The target is an excisionase family DNA-binding protein from Burkholderiaceae.

Target sequence: MMTKEHVQRSTDEIISTSEAAKLLFVSHPHVLKLIEEGKLPLHHVTGQNRFLRRVDVLDYKAKKKVEAGAFFRTQTEDLNPPDL

Starting minibinder: PSREEARKLLLEVIRELKEVDPEAARIIRNQYIYADSDEEFVKDVIDELELMIKEAKRKGEEKLYRVSKKYREKFIELKENN

Co-folded model of the target and the binder:
Amino acid sequence: MMTKEHVQRSTDEIISTSEAAKLLFVSHPHVLKLIEEGKLPLHHVTGQNRFLRRVDVLDYKAKKKVEAGAFFRTQTEDLNPPDL
Amino acid sequence: PSREEARKLLLEVIRELKEVDPEAARIIRNQYIYADSDEEFVKDVIDELELMIKEAKRKGEEKLYRVSKKYREKFIELKENN
């Protein structure tokens, strides 16, 4: 039986915008744009630093990869690297 | 014609970047993944290529600099002609 601590740690993982940029494999200014446009939920702000939930970033990534998949399946294999 | 042209140019820049810096190619491809329109995609790619130009110049990465500069100009031309 999984403990409350294990579930809480999974849902409470908070990452910086720089870490989010690495997960999405985009530039840091792009992450800031996504937050400003309301596409990535902001968790909190401390000073000048913005923080997000890791699960929210991964959910966004998964959603957008599904939406983009149709385009890449109809293109050459040059656009389908393994981790994109 | 702008949609087909933007996607064709995306394929061109990805192919050239893969020969120079595969991670840069991945970043550019992802501009298309996260854009909600072809217009937004073109603006996002231009911004990203400008960042690559600055970084490549700072690091002395001449091949990345030349490819990034070439395609920033091509995407700007595409944006202005449409």

All the structures and binding effects that follow were predicted by computation, and none was measured.

## Candidate 1

The predicted outcome of R26I was a gain in binding. In the binder's second helix, Arg26 had rested against target Phe25 and Leu84, whereas isoleucine kept only Phe25. A compact hydrophobic side chain probably suited that aromatic ring better than a flexible, charged one. This candidate became the incumbent.

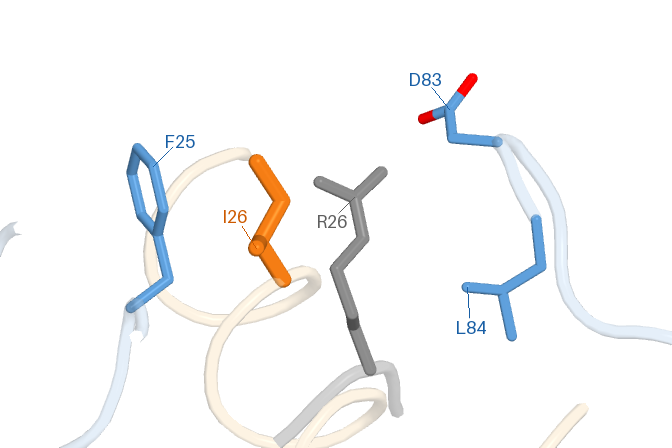
R26I beside target Phe25, Asp83 and Leu84, with the old side chain gray, the new one orange and the target's residues blue. In every panel, a dashed line is a polar contact in that particular model; only those that persist from model to model count as bonds in the text.

## Candidate 2

R29Q/E48D had the predicted consequence of greatly weakened binding, with no reliable placement on the target. Binder Arg29 had formed a salt bridge with target Asp83, and Glu48, in the third helix, a hydrogen bond with target Ser27. Glutamine lacks the charge and aspartate has less reach, so either could have been responsible.

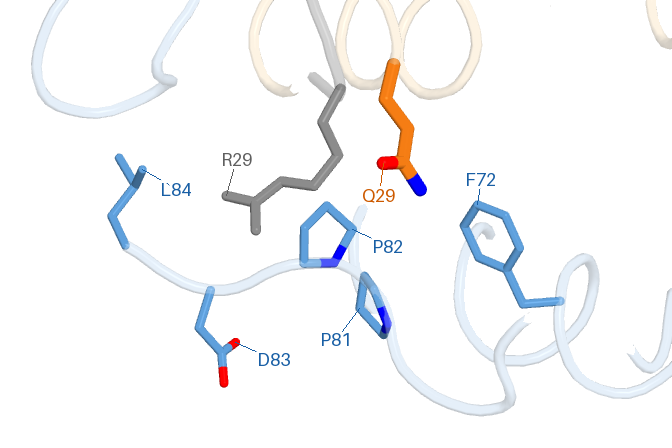
R29Q near target Phe72, Asp83 and Leu84.

## Candidate 3

For L11H/I27L/E40D, the prediction was unfavorable. In the first helix, His11 retained leucine's contact with target Leu79 and added Asn80 and Pro82. Binder Leu27 reached target Val26 as well as Phe25. The shorter Asp40, however, lost glutamate's salt bridge to target Lys39, which may have outweighed the additions.

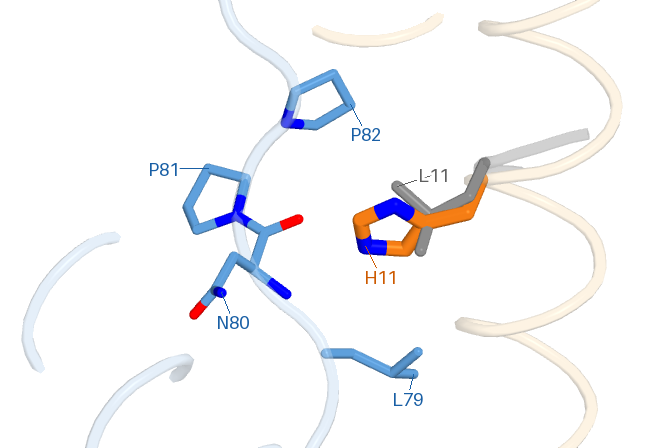
L11H beside target Leu79, Asn80 and Pro82.

## Candidate 4

Applied to the incumbent, R3H/L11N/E48T was predicted to disfavor binding strongly, leaving the complex uncertain. Binder Arg3 had no lasting partner, so the likelier causes were polar asparagine replacing leucine against target Leu79, and threonine falling short of target Ser27.

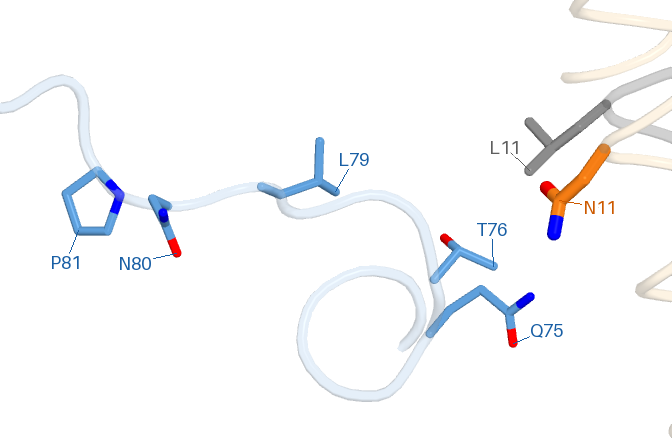
L11N near target Gln75, Thr76 and Leu79.

## Candidate 5

The modelled outcome of I26F/E40R was a large loss of binding, without a dependable pose. Phenylalanine may have been too bulky where binder Ile26 met target Phe25. Arginine, meanwhile, put a positive charge where binder Glu40 had paired with the positive target Lys39.

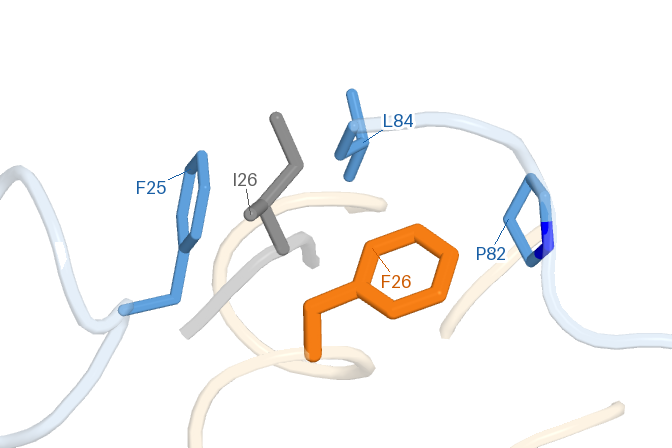
I26F near target Phe25, Pro82 and Leu84.

## Candidate 6

The expected consequence of Y34K/D44S was much weaker binding, and no convincing complex emerged. Binder Tyr34 had nestled among target Leu24, Val26, His30, Tyr60 and Lys64, hydrogen-bonding to the Leu24 backbone. Lysine offered no ring to fill that space, and serine could not replace binder Asp44's salt bridge to target Lys33.

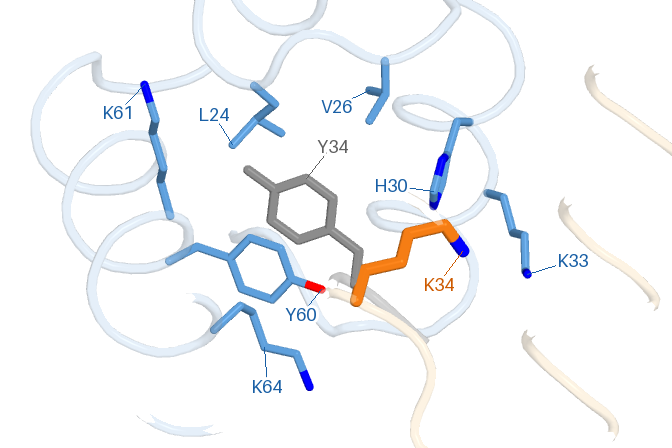
Y34K, laid onto the earlier design's pose, among target Leu24, Val26, His30, Tyr60 and Lys64.

## Candidate 7

I27V/D36P was computed to be highly unfavorable, and its position on the target was unresolved. Valine offered target Phe25 less surface than isoleucine had. In a binder loop, proline removed Asp36's salt bridges to target Lys39 and Lys64, and may also have distorted the backbone.

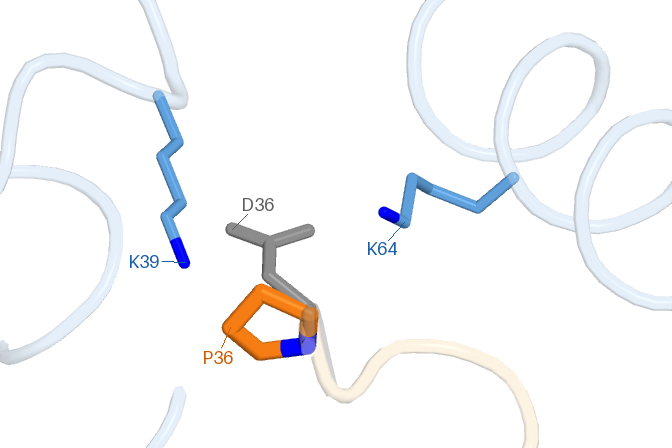
D36P, laid onto the earlier design's pose, near target Lys39 and Lys64.

## Candidate 8

On the incumbent, K18F/Y34H strongly disfavored predicted binding, yielding no trustworthy pose. Binder Lys18 had no consistent target contact at this stage, making position 34 the stronger suspect. Histidine is aromatic, but probably too short to reproduce tyrosine's bond to the target Leu24 backbone.

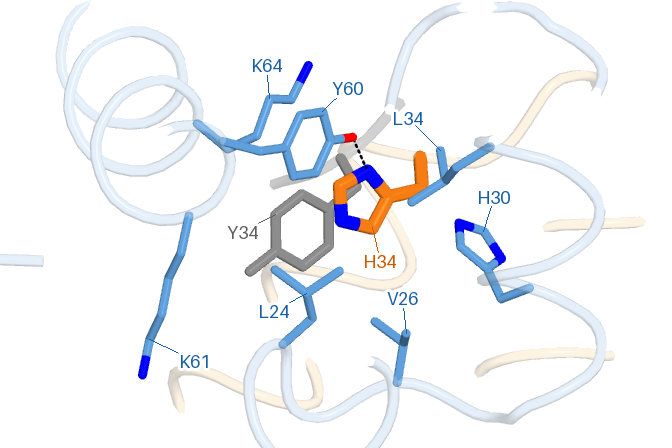
Y34H among target Leu24, Val26, His30 and Tyr60.

## Candidate 9

The outcome of L11V/R29M/Y34F was a steep predicted loss of binding, with the docking left in doubt. Phenylalanine kept the ring but lacked the hydroxyl for bonding to target Leu24. Valine also shortened the side chain facing target Leu79, and methionine removed the charge facing target Asp83, so the hydroxyl's importance was not isolated.

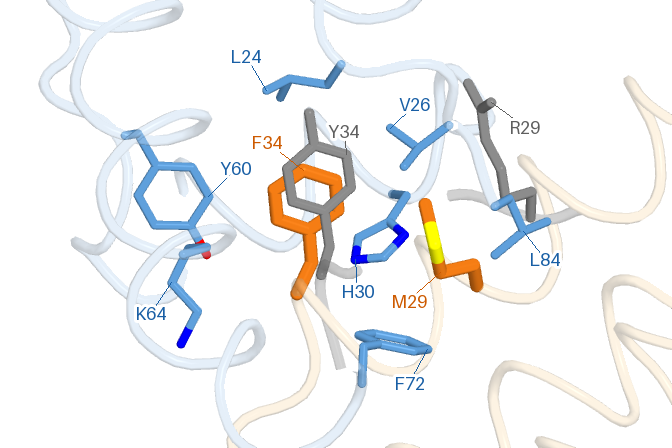
Y34F and R29M with target Leu24, Val26, Tyr60, Phe72 and Leu84.

## Candidate 10

The computed consequence of R7Q/I27M was strengthened binding. Gln7 touched target Phe71, as arginine had. Met27 extended isoleucine's contact with target Phe25 to Val26 and Ser27, perhaps because a long, unbranched chain could follow that loop. Elsewhere, binder Leu11 gained target Phe71 and Gln75, while binder Leu51 lost target Pro29. Neither mutation was tested alone, and both passed into the new incumbent.

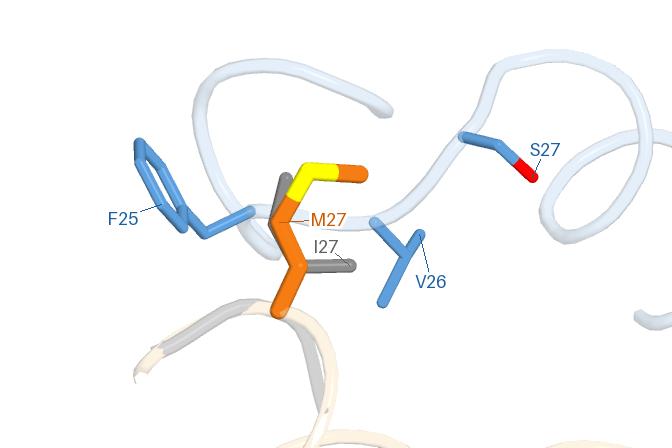
I27M beside target Phe25, Val26 and Ser27, with the old binder laid onto the new pose.

## Candidate 11

R29K was predicted to be unfavorable. Binder Arg29 now lay along target Phe72, Thr76 and Leu79, despite the like charge of nearby target Lys65. Lysine kept Phe72 and hydrogen-bonded to Asn80, but gave up the other two contacts. The lost packing apparently mattered more than the new bond.

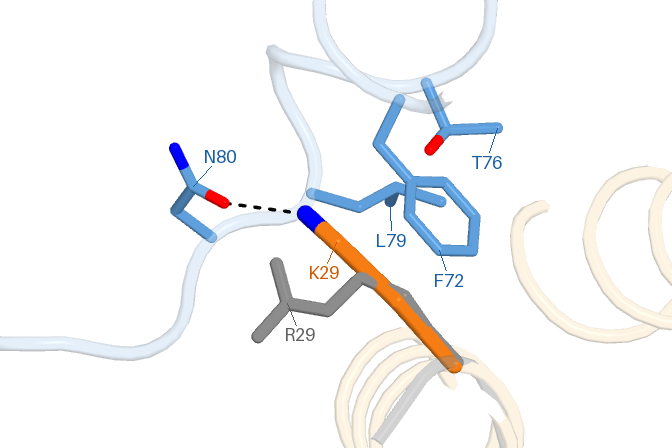
R29K among target Phe72, Thr76, Leu79 and Asn80.

## Candidate 12

Applied to the incumbent, L11M/I33T/A35I was expected to disfavor binding sharply, and it found no credible pose. Binder Ile33 had sat against target Lys64, Lys65 and Phe72, a surface likely ill served by smaller, polar threonine. Isoleucine added bulk where binder Ala35 had grazed Lys64, and methionine reshaped the side chain facing target Phe71 and Gln75.

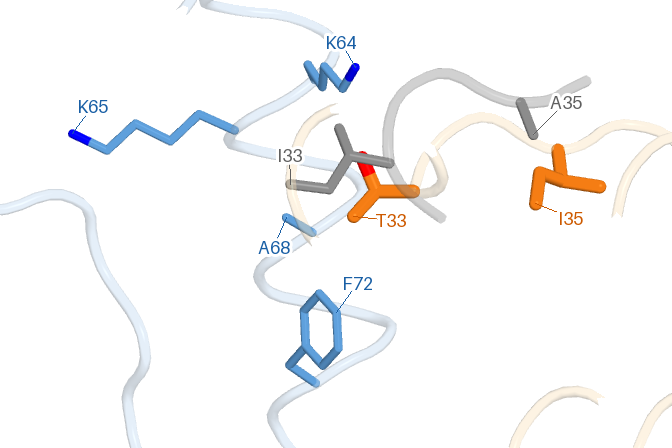
I33T and A35I near target Lys64, Lys65, Ala68 and Phe72.

## Candidate 13

The predicted outcome of R29Y/N30A/D44E was a major loss of binding, with no well-defined complex. Alanine could not make binder Asn30's hydrogen bonds to the backbone of target Leu24 and Phe25. Tyrosine placed a rigid ring near target Phe72, and glutamate lengthened the acid paired with target Lys33. Any of these could have contributed.

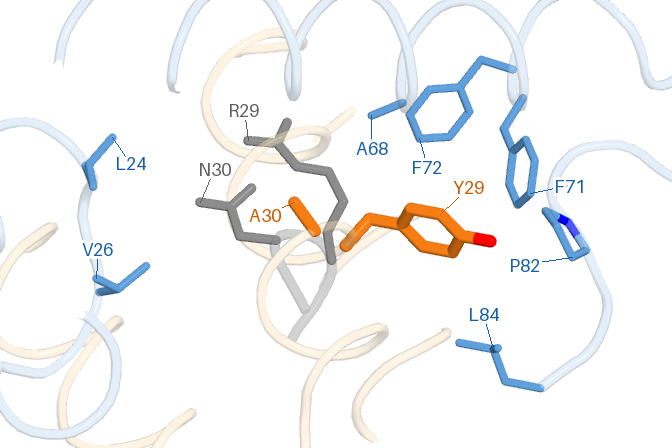
R29Y and N30A near target Leu24, Val26, Phe72 and Leu84.

## Candidate 14

For L11I/E40L/E48K, the modelled consequence was severely weakened binding and an unreliable pose. Leucine removed binder Glu40's salt bridges to target Lys33 and Lys39, and lysine reversed the charge of the residue bonded to target Ser27. Those changes obscured any effect of isoleucine's different branching beside target Phe71.

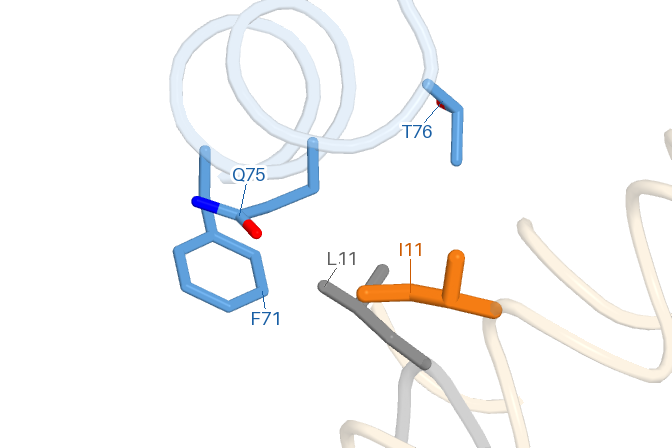
L11I near target Phe71, Gln75 and Thr76.

## Candidate 15

I14L had essentially no predicted effect. In the binder's first helix, a glancing contact with target Thr76 gave way to an equally light one with Phe72. This position seemed too peripheral for the swap to matter, and the incumbent stayed.

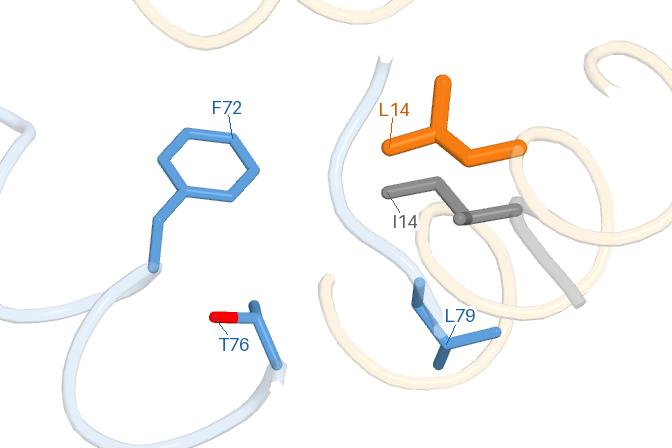
I14L near target Phe72, Thr76 and Leu79.

## Candidate 16

Applied to the incumbent, I14L/R29K/Q31S favored predicted binding, and all three mutations were carried forward. Leu14 brushed target Phe72 and Leu79, and Ser31 traded glutamine's hydrogen bond to target His30 for a faint contact. Lys29 again met target Phe72 and Asn80, but now also bonded to the Pro81 backbone and formed a salt bridge with Asp83. Binder Tyr34 gained backbone hydrogen bonds to target Lys39 and Tyr60, and binder Asp44 reached His30, although binder Glu40 lost its bridge to target Lys33.

Alone, I14L had been neutral and R29K detrimental. The smaller serine may have let the interface settle differently, but Q31S was never tried by itself.

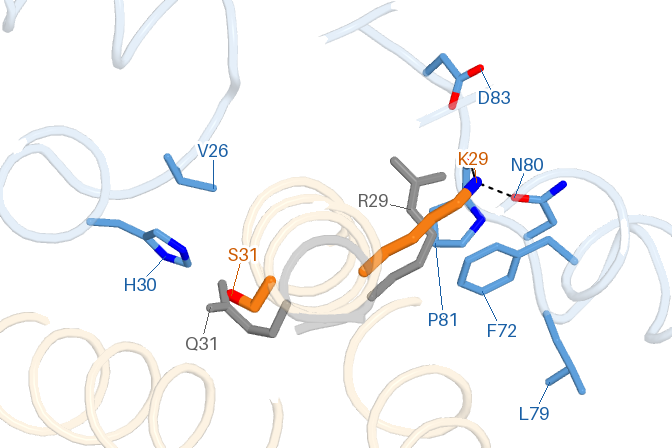
R29K and Q31S with target His30, Phe72, Asn80, Pro81 and Asp83.

## Candidate 17

The computed outcome of K18R was no real change in binding. Both side chains lay against target Asp78 and hydrogen-bonded to its backbone, so either long, basic residue appeared adequate. The incumbent kept its lysine.

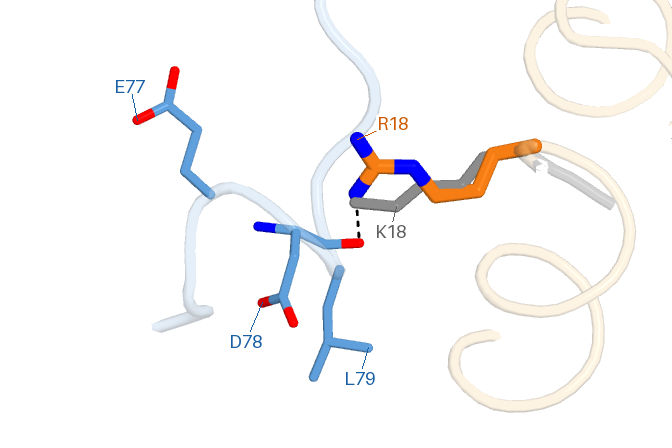
K18R beside target Glu77, Asp78 and Leu79.

## What the target wants

The best design was candidate 16, carrying R7Q/I14L/R26I/I27M/R29K/Q31S. Its interface was modelled with confidence, and its predicted binding was far better than at the start.

Final sequence: PSREEAQKLLLEVLRELKEVDPEAAIMIKNSYIYADSDEEFVKDVIDELELMIKEAKRKGEEKLYRVSKKYREKFIELKENN

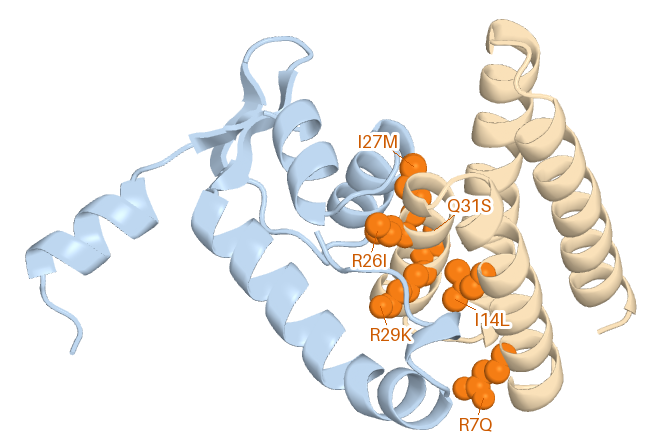
The whole final complex, with the target pale blue, the binder pale orange and the side chains that differ from the start as orange spheres.

The predictions favored a largely hydrophobic second helix. Binder Ile26 and Met27 covered target Phe25, while binder Tyr32 and Ile33, supported by Leu11, covered the patch around target Phe71 and Phe72. Binder Asn30 and Tyr34 added hydrogen bonds to the target backbone at Leu24. Position 29 did best with a long, positive side chain, with lysine preferred only in the combination where it reached target Asp83.

Around this core, the predictions favored acids at binder positions 36, 40 and 44, facing target Lys33, Lys39 and Lys64, and glutamate at 48 for target Ser27. Binder positions 14 and 18 tolerated conservative swaps. The changes to avoid were removing or reversing those acidic charges and replacing binder Leu11, Asn30, Ile33 or Tyr34. Those changes always came with other mutations, so each warning remains an inference.